# Side-chain substitutions in a minibinder against a penicillin-binding C-terminal domain

The surface covered by the binder consisted of several β-strands and neighbouring loops of a penicillin-binding C-terminal domain-containing protein from Verrucomicrobiota. The binder was a helical minibinder of 76 residues.

Target sequence: MDGLRANSPSRSEPHLPPPGSNLKRVEFCSVSGQLPSSFCPHRTESWFIPGISPITTCDVHREVLVDAATGLRVDQDDGTRVLRREVYEFWSSDLLALFDRAGVPRKLPPPFLPAIGNDFLARGGHPPKITLPANEMTLSQTSTNTAGIPLRAQTESGVRKLYWFADKTFLGMCDAHEVLCWKPTPGVYQLTALDDHGRSGSRSVTLR

Starting binder sequence: SSEKEELKKAYKQMKMLLNALIEMKKTGKGDKKEKEELYEIYQEKKKDSKDLEKKYGPYFKKEYEEIEKLEKEVKQ

Predicted complex (target, then binder):
Amino acid sequence: MDGLRANSPSRSEPHLPPPGSNLKRVEFCSVSGQLPSSFCPHRTESWFIPGISPITTCDVHREVLVDAATGLRVDQDDGTRVLRREVYEFWSSDLLALFDRAGVPRKLPPPFLPAIGNDFLARGGHPPKITLPANEMTLSQTSTNTAGIPLRAQTESGVRKLYWFADKTFLGMCDAHEVLCWKPTPGVYQLTALDDHGRSGSRSVTLR
Amino acid sequence: SSEKEELKKAYKQMKMLLNALIEMKKTGKGDKKEKEELYEIYQEKKKDSKDLEKKYGPYFKKEYEEIEKLEKEVKQ
């Protein structure tokens, strides 16, 4: 194990000049110490020292969309709200607890706006976002229709099950990362995906 | 008016949950744990709606009665 940790890659080396010679001065994020992203508000210039200086871009400063009326975060601009783009620090819960105990608490990003007032059980987290089927689809491709059309949604990590509905009709359930197959008749339906945390997302589809 | 729409949506979701449980019972889909989890989601949604029901329940008497019927069917 120590042979693997003898820093084989990083031993390659001090072929670079001493500080104060032809080394390159670069900016670092004043908060994270990493290379700055476009979101970092404050930067400190210092020497870049290969093998010591960070090579990753700051992932602490992230831009969020904030609903101007409520001050709550949204995950995308759907055109229905007045939004502000604001930068917040994202720290792990362990580091936030440490900051609090050290007397230097950090300002947290705002919580998410409760998704689409139809999700009373949302405890923080996004409802499923339906990705299949397409908004309009023709059912006459019968060479694939012995299995039906696919229903799929993007979910939060930690969701295990999805429950599917067309209008008021229960279509079935599946594991969150899997596809449920549905054999509809032509029509216009409101599809709903409900996760096992009680969050739901809906989308209208037209099947011809 | 916003709270009234929230209650309407909550009743829609309660009906969806109960219909799923009825379908699972009819078809044999889902194991006992999955049925219990879904029923718990329904109960939490029902509990979270109590304050809105006090304010706006008279506007949704038909929905409430339908939910009561569906819940009885689930418990059979």

On the target, the strands contributed the aromatic residues Tyr163, Phe165 and Phe170, the aliphatic Met173 and Leu194, and polar residues including Lys161, Gln190, Thr192, Ser200 and Ser202. The loops added Phe120, Leu121, Asp167, Lys168 and Asp196.

All structures, and all gains or losses in binding, were computed rather than measured. Each variant was made from the working design, meaning the best design up to that point, and was compared with it.

## 1. M24T

Against the target, the M24T form was predicted to perform worse than the starting design. The substitution replaced a long, flexible, nonpolar side chain in the binder's first helix with a short, β-branched one that is less suited to helices. Neither sequence could be placed on the target with confidence, so no contacts could explain the difference. Met24 was kept.

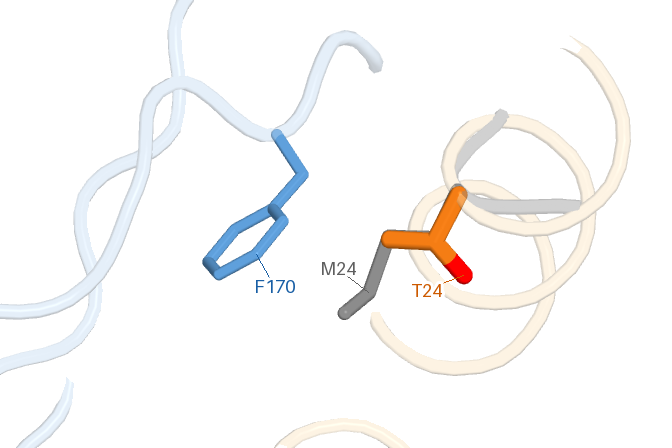
M24T near target Phe170, with the old binder laid onto the new pose; in the close-ups, the old side chain is gray, the new one orange and target residues blue. In every panel, a dashed line is a polar contact in that particular model; the discussion ignores those that don't recur across predictions.

## 2. K15D and E44K

With K15D and E44K, the binder was predicted to bind the target more tightly. A credible binding pose emerged where there had been none. Binder Asp15, in the first helix, formed a salt bridge with target Lys168, while binder Lys44, in the second, rested against target Asn118 and Phe120.

The original Lys15 may have been repelled by target Lys168, in which case reversing its charge turned a penalty into an attraction. The effects of the two substitutions could not be separated, however. Both entered the working design.

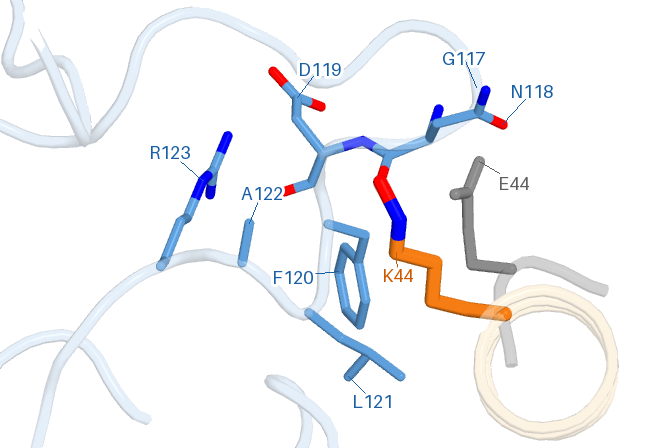
E44K beside the target segment from Gly117 to Arg123, including Asn118 and Phe120.

## 3. D48E

The modelled complex suggested that D48E left binding essentially unchanged. Asp48, in the binder's second helix, had only grazed target Leu121. The longer glutamate brought its negative charge close to target Asp119, an unfavourable pairing in principle, but one that water may have screened at the edge of the interface. Asp48 was retained.

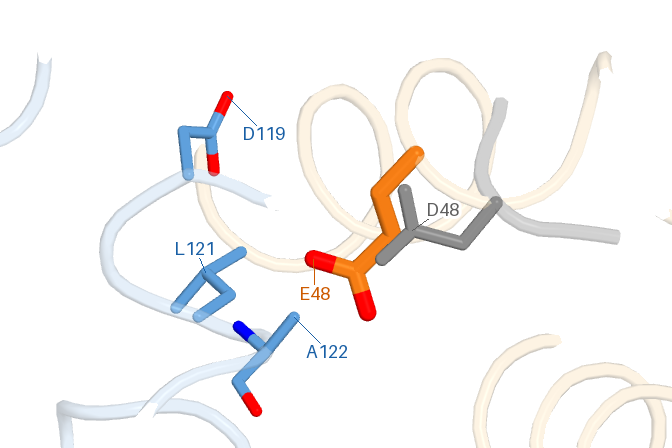
D48E with target Asp119, Leu121 and Ala122.

## 4. E37D and K44E

With E37D and K44E adopted, the target was expected to be held about equally tightly. Binder Glu37, in the second helix, had formed a salt bridge with target Arg160 and a hydrogen bond to Tyr163, whereas the shorter Asp37 made no lasting contact. Glu44 gave up the packing of Lys44 against target Asn118 and Phe120 and merely brushed Ala115.

The binder also shifted, bringing its Asp48 against target Phe120, which may have offset these losses. The result suggested that Lys44 was not indispensable. Neither substitution was carried forward.

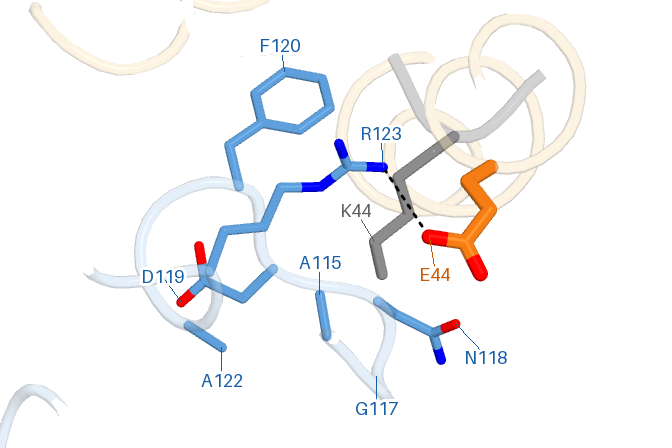
K44E beside the target segment that includes Ala115, Asn118 and Phe120.

## 5. L38E and I41E

The form carrying L38E and I41E was predicted to perform far worse than the working design. Both positions lay in the binder's second helix, where Leu38 had packed against target Tyr163, and Ile41 against Phe120 and Asp196. With glutamate at both, no reliable pose remained.

The likely cause was the exchange of nonpolar packing for charges that are costly to bury, one of them near the acidic target Asp196. The share of each substitution was unresolved, and both were discarded.

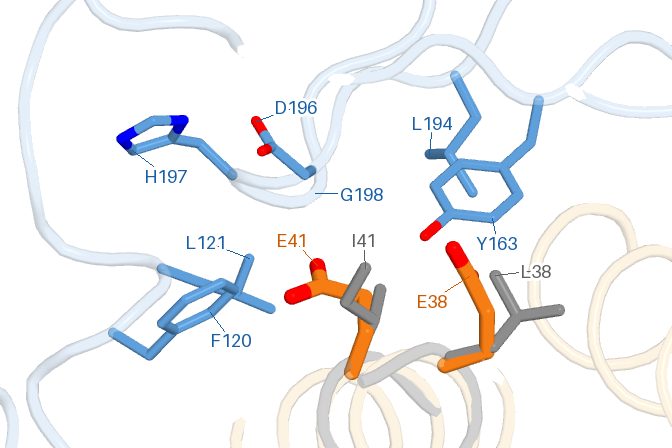
L38E and I41E, with the variant laid onto the earlier design's pose, near target Phe120, Tyr163, Leu194 and Asp196.

## 6. N19R

With N19R, the binder appeared in the model to bind more tightly. Asn19, in the binder's first helix, had made only glancing contact with target Lys168. Arg19 packed against that lysine, and the pose shifted.

This placed like charges close together, so charge alone did not explain the gain. The long arginine side chain may have supplied useful packing, while binder Asp15, one helical turn away, tempered the repulsion. N19R joined the working design.

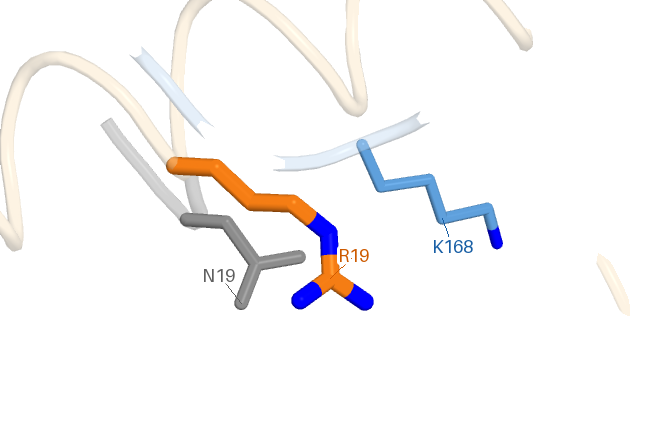
N19R beside target Lys168.

## 7. M16I and I41A

Modelling indicated that M16I with I41A greatly loosened binding relative to the working design. Met16, in the binder's first helix, had lain against target Phe165 and Thr192, and binder Ile41 against Asp196. The variant could no longer be positioned with confidence.

Isoleucine is nonpolar, like methionine, but branches next to the backbone and may have fitted this site poorly. Alanine removed most of the side chain at position 41. Either change, or both, could have been responsible, and neither was kept.

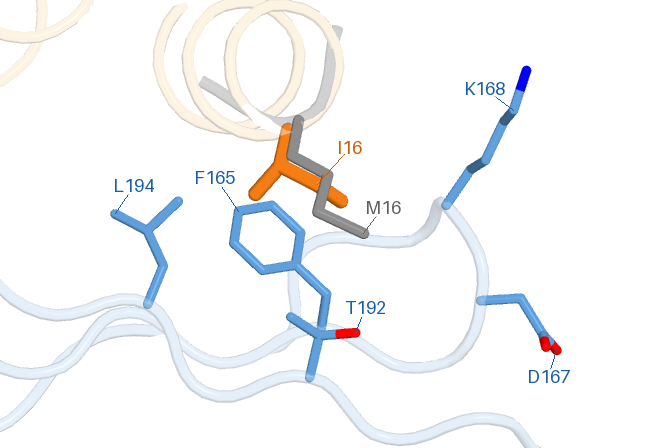
M16I, with the variant laid onto the earlier design's pose, near target Phe165, Lys168, Thr192 and Leu194.

## 8. K44L

With K44L adopted, the target was expected to be held much more weakly. In the working design's shifted pose, binder Lys44 only skimmed target Ile116, Asn118 and Asp119. Leu44 packed against target Phe120, a seemingly suitable partner, so the contacts did not account for the loss.

Both lysine and glutamate had been accommodated here, the latter alongside E37D. This suggested a partly exposed position better suited to a polar side chain than dependent on one particular charge. Lys44 stayed.

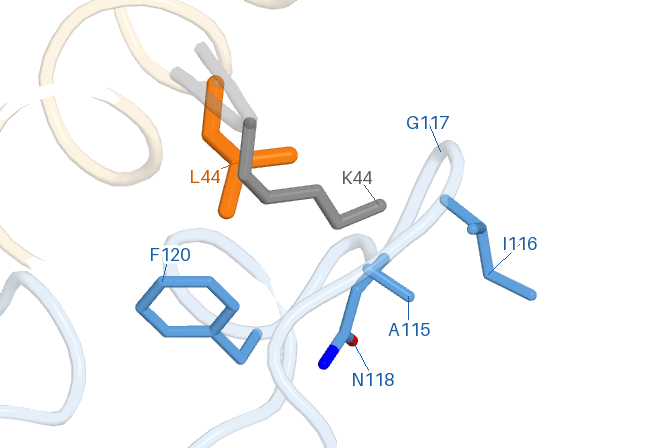
K44L with target Ala115, Ile116, Gly117, Asn118 and Phe120.

## 9. M16L

Against the target, the M16L form was predicted to perform far better than the working design. Binder Leu16 preserved the packing of methionine against target Phe165 and Thr192 and also met Lys168. The pose shifted, and binder Lys12 gained a hydrogen bond to target Ser202.

Leucine favours helices and has less conformational freedom to lose than methionine, which may have seated the first helix more firmly on the strands. It also branches farther from the backbone than isoleucine, although the isoleucine variant had carried I41A and offered no clean comparison. M16L was carried forward.

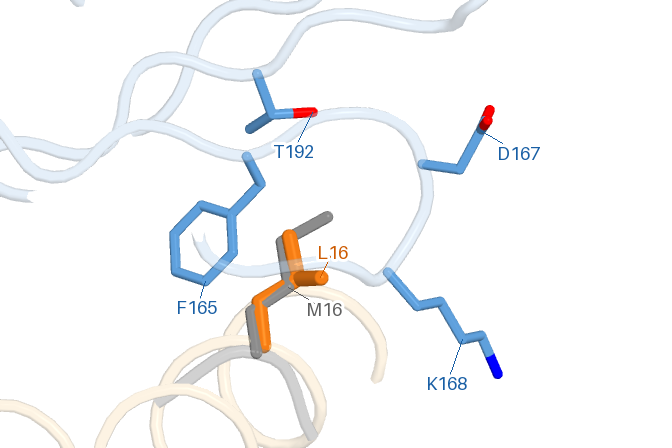
M16L with target Phe165, Asp167, Lys168 and Thr192.

## 10. E36D and K62D

With E36D and K62D, the binder was predicted to bind about as tightly as before. Position 36, in the binder's second helix, and position 62, in its third, made no persistent contact with the target before or after substitution. Their lack of involvement probably explained why even a charge reversal was tolerated. The working design was unchanged.

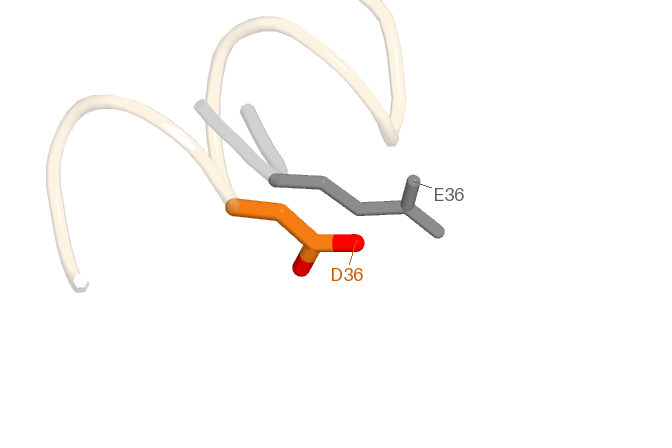
E36D, with no target residue close enough to be drawn.

## 11. I41L

The modelled complex suggested that I41L made little difference to binding. Binder Ile41 had packed against target Tyr163 and Asp196. Leu41 kept Asp196 but exchanged Tyr163 for His197 and Gly198. Elsewhere, binder Gln13 gained a hydrogen bond to the backbone of target Gly198, while binder Leu16 lost its packing against Lys168.

These changes apparently balanced, consistent with a site that accepted either shape of a medium-sized aliphatic side chain. Ile41 was retained.

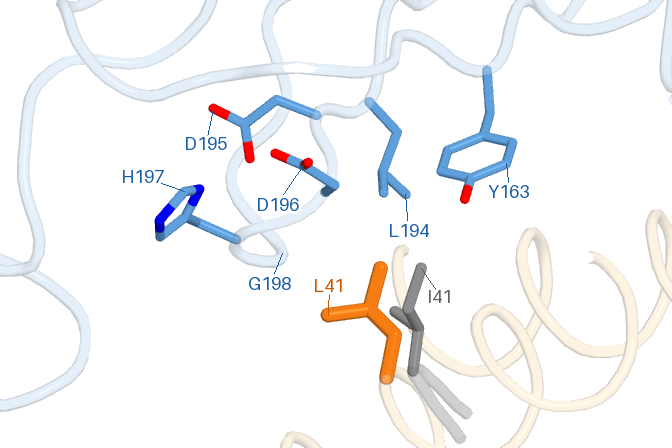
I41L with target Tyr163 and the stretch from Leu194 to Gly198.

## 12. E36D

With E36D adopted alone, the target was expected to be held with about the same strength. Neither glutamate nor aspartate at this binder position engaged the target consistently. The result agreed with variant 10 and gave no sign that opposing effects had cancelled there. Glu36 remained.

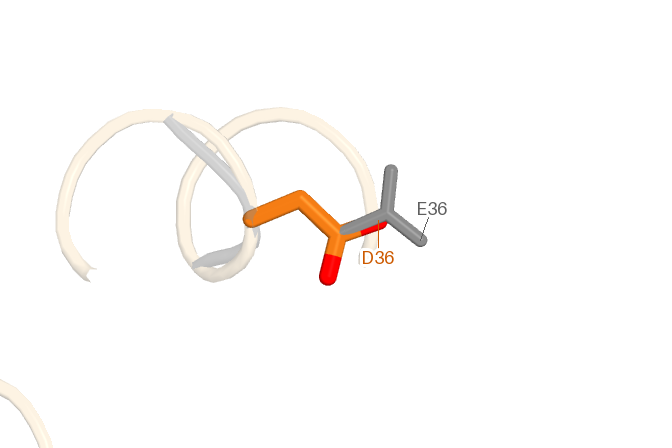
E36D, with the old binder laid onto the new pose and no target residue near enough to be shown.

## 13. L17W

The L17W form was predicted to perform far worse than the working design. Leu17, in the binder's first helix, had packed against target Leu194. Trp17 kept that contact and reached Gly198, and binder Leu16 also came against Leu194, but binder Ile41 lost its packing on target Tyr163.

The bulky indole ring may have crowded the space between the helices and the target, disturbing the fit of the second helix. Added nonpolar contact was therefore no guarantee of a predicted gain. Leu17 was kept.

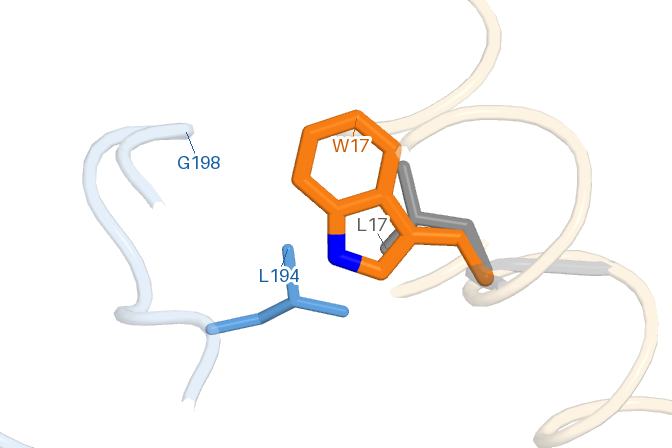
L17W near target Leu194 and Gly198, with the old binder laid onto the new pose.

## 14. K12A and I41K

With K12A and I41K, the binder appeared in the model to bind far less tightly. Binder Lys12 had hydrogen-bonded to target Gln190 and Ser202, and binder Ile41 had packed against Tyr163 and Asp196. The variant had no dependable pose.

Alanine could not supply those hydrogen bonds, and lysine introduced a charge into a packing site, with no evident rescue from the acidic target Asp196. Every variant with glutamate, alanine or lysine at position 41 had lost its pose, but each carried another substitution, so the role of this position remained an inference. Both changes were discarded.

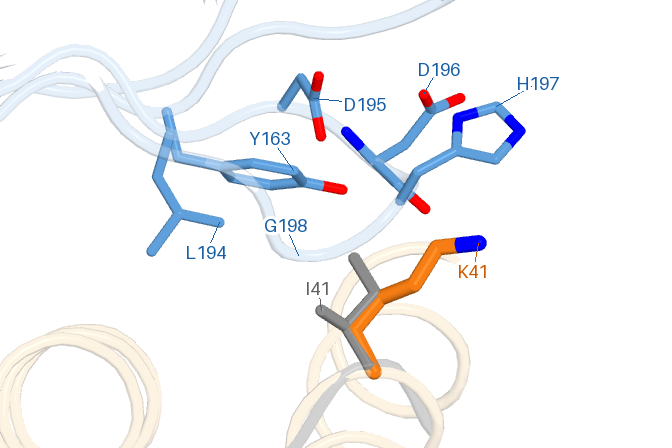
I41K, with the variant laid onto the earlier design's pose, near target Tyr163, Leu194 and Asp196.

## 15. S2R and A20G

Modelling indicated that S2R with A20G left binding about the same. Ser2, at the start of the binder's first helix, had lightly touched target Leu121, and Arg2 found no stable partner. Binder Ala20 had packed against target Phe165 and Phe170, which Gly20 scarcely reached.

Binder Glu37 gained a salt bridge with target Lys161, while binder Lys12 lost its hydrogen bond to Ser202. The new salt bridge may have compensated for the lost contacts, though the individual effects were not resolved. Neither substitution was adopted.

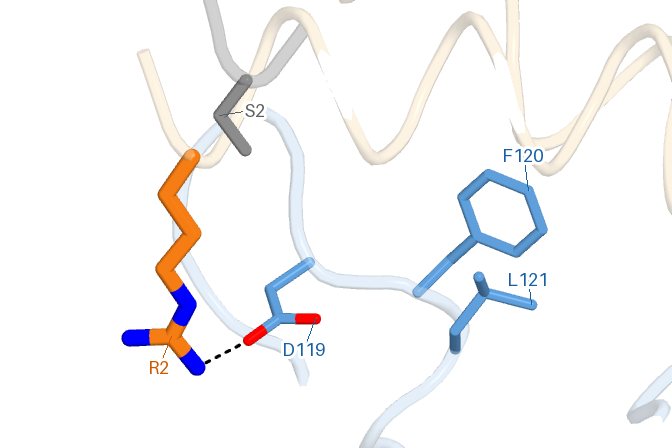
S2R with target Asp119, Phe120 and Leu121.

## The final design

The best design overall was variant 9, which carried K15D, M16L, N19R and E44K. It was predicted to bind far better than the starting design, and its interface was modelled with confidence.

Final binder sequence: SSEKEELKKAYKQMDLLLRALIEMKKTGKGDKKEKEELYEIYQKKKKDSKDLEKKYGPYFKKEYEEIEKLEKEVKQ

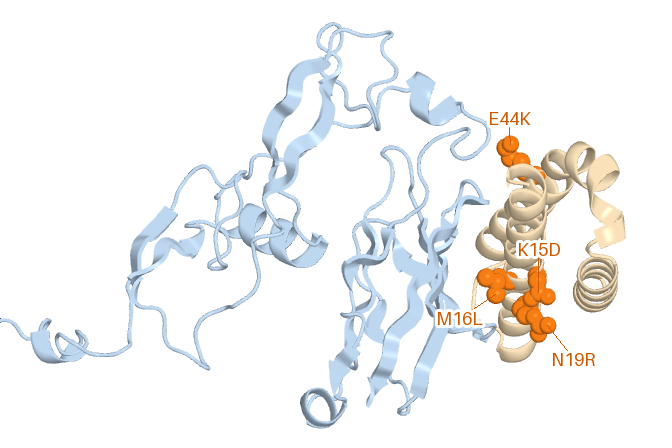
The whole final complex, with the target pale blue, the binder pale orange and the side chains that differ from the start shown as orange spheres.

## What the predictions favoured

The predictions favoured a core of moderately sized nonpolar side chains on the binder's first two helices. Leucine was the best residue tried at position 16, against target Phe165, Thr192 and Lys168, and Leu17 suited target Leu194. Binder Ala20 and Met24 covered target Phe170, also reaching Phe165 and Met173, respectively. Binder Leu38 and Ile41 met target Tyr163, with leucine an acceptable alternative at position 41.

Polar contacts surrounded this core. An acid at binder position 15, introduced together with Lys44, paired with target Lys168, and arginine was preferred to asparagine at position 19. Binder Lys12 hydrogen-bonded to target Gln190 and Ser202. Among positions left untested, binder Lys9 and Gln13 hydrogen-bonded to target Ser200, Lys45 to the backbone of Gly198, and Glu34 formed a salt bridge with Lys161. Binder positions 2, 36, 48 and 62 tolerated the substitutions tried.

The predictions argued against tryptophan at binder position 17, leucine at 44 and, on an uncertain pose, threonine at 24. From paired substitutions only, they also cautioned against a charge at 38 or 41, alanine at 12 or 41, and isoleucine at 16.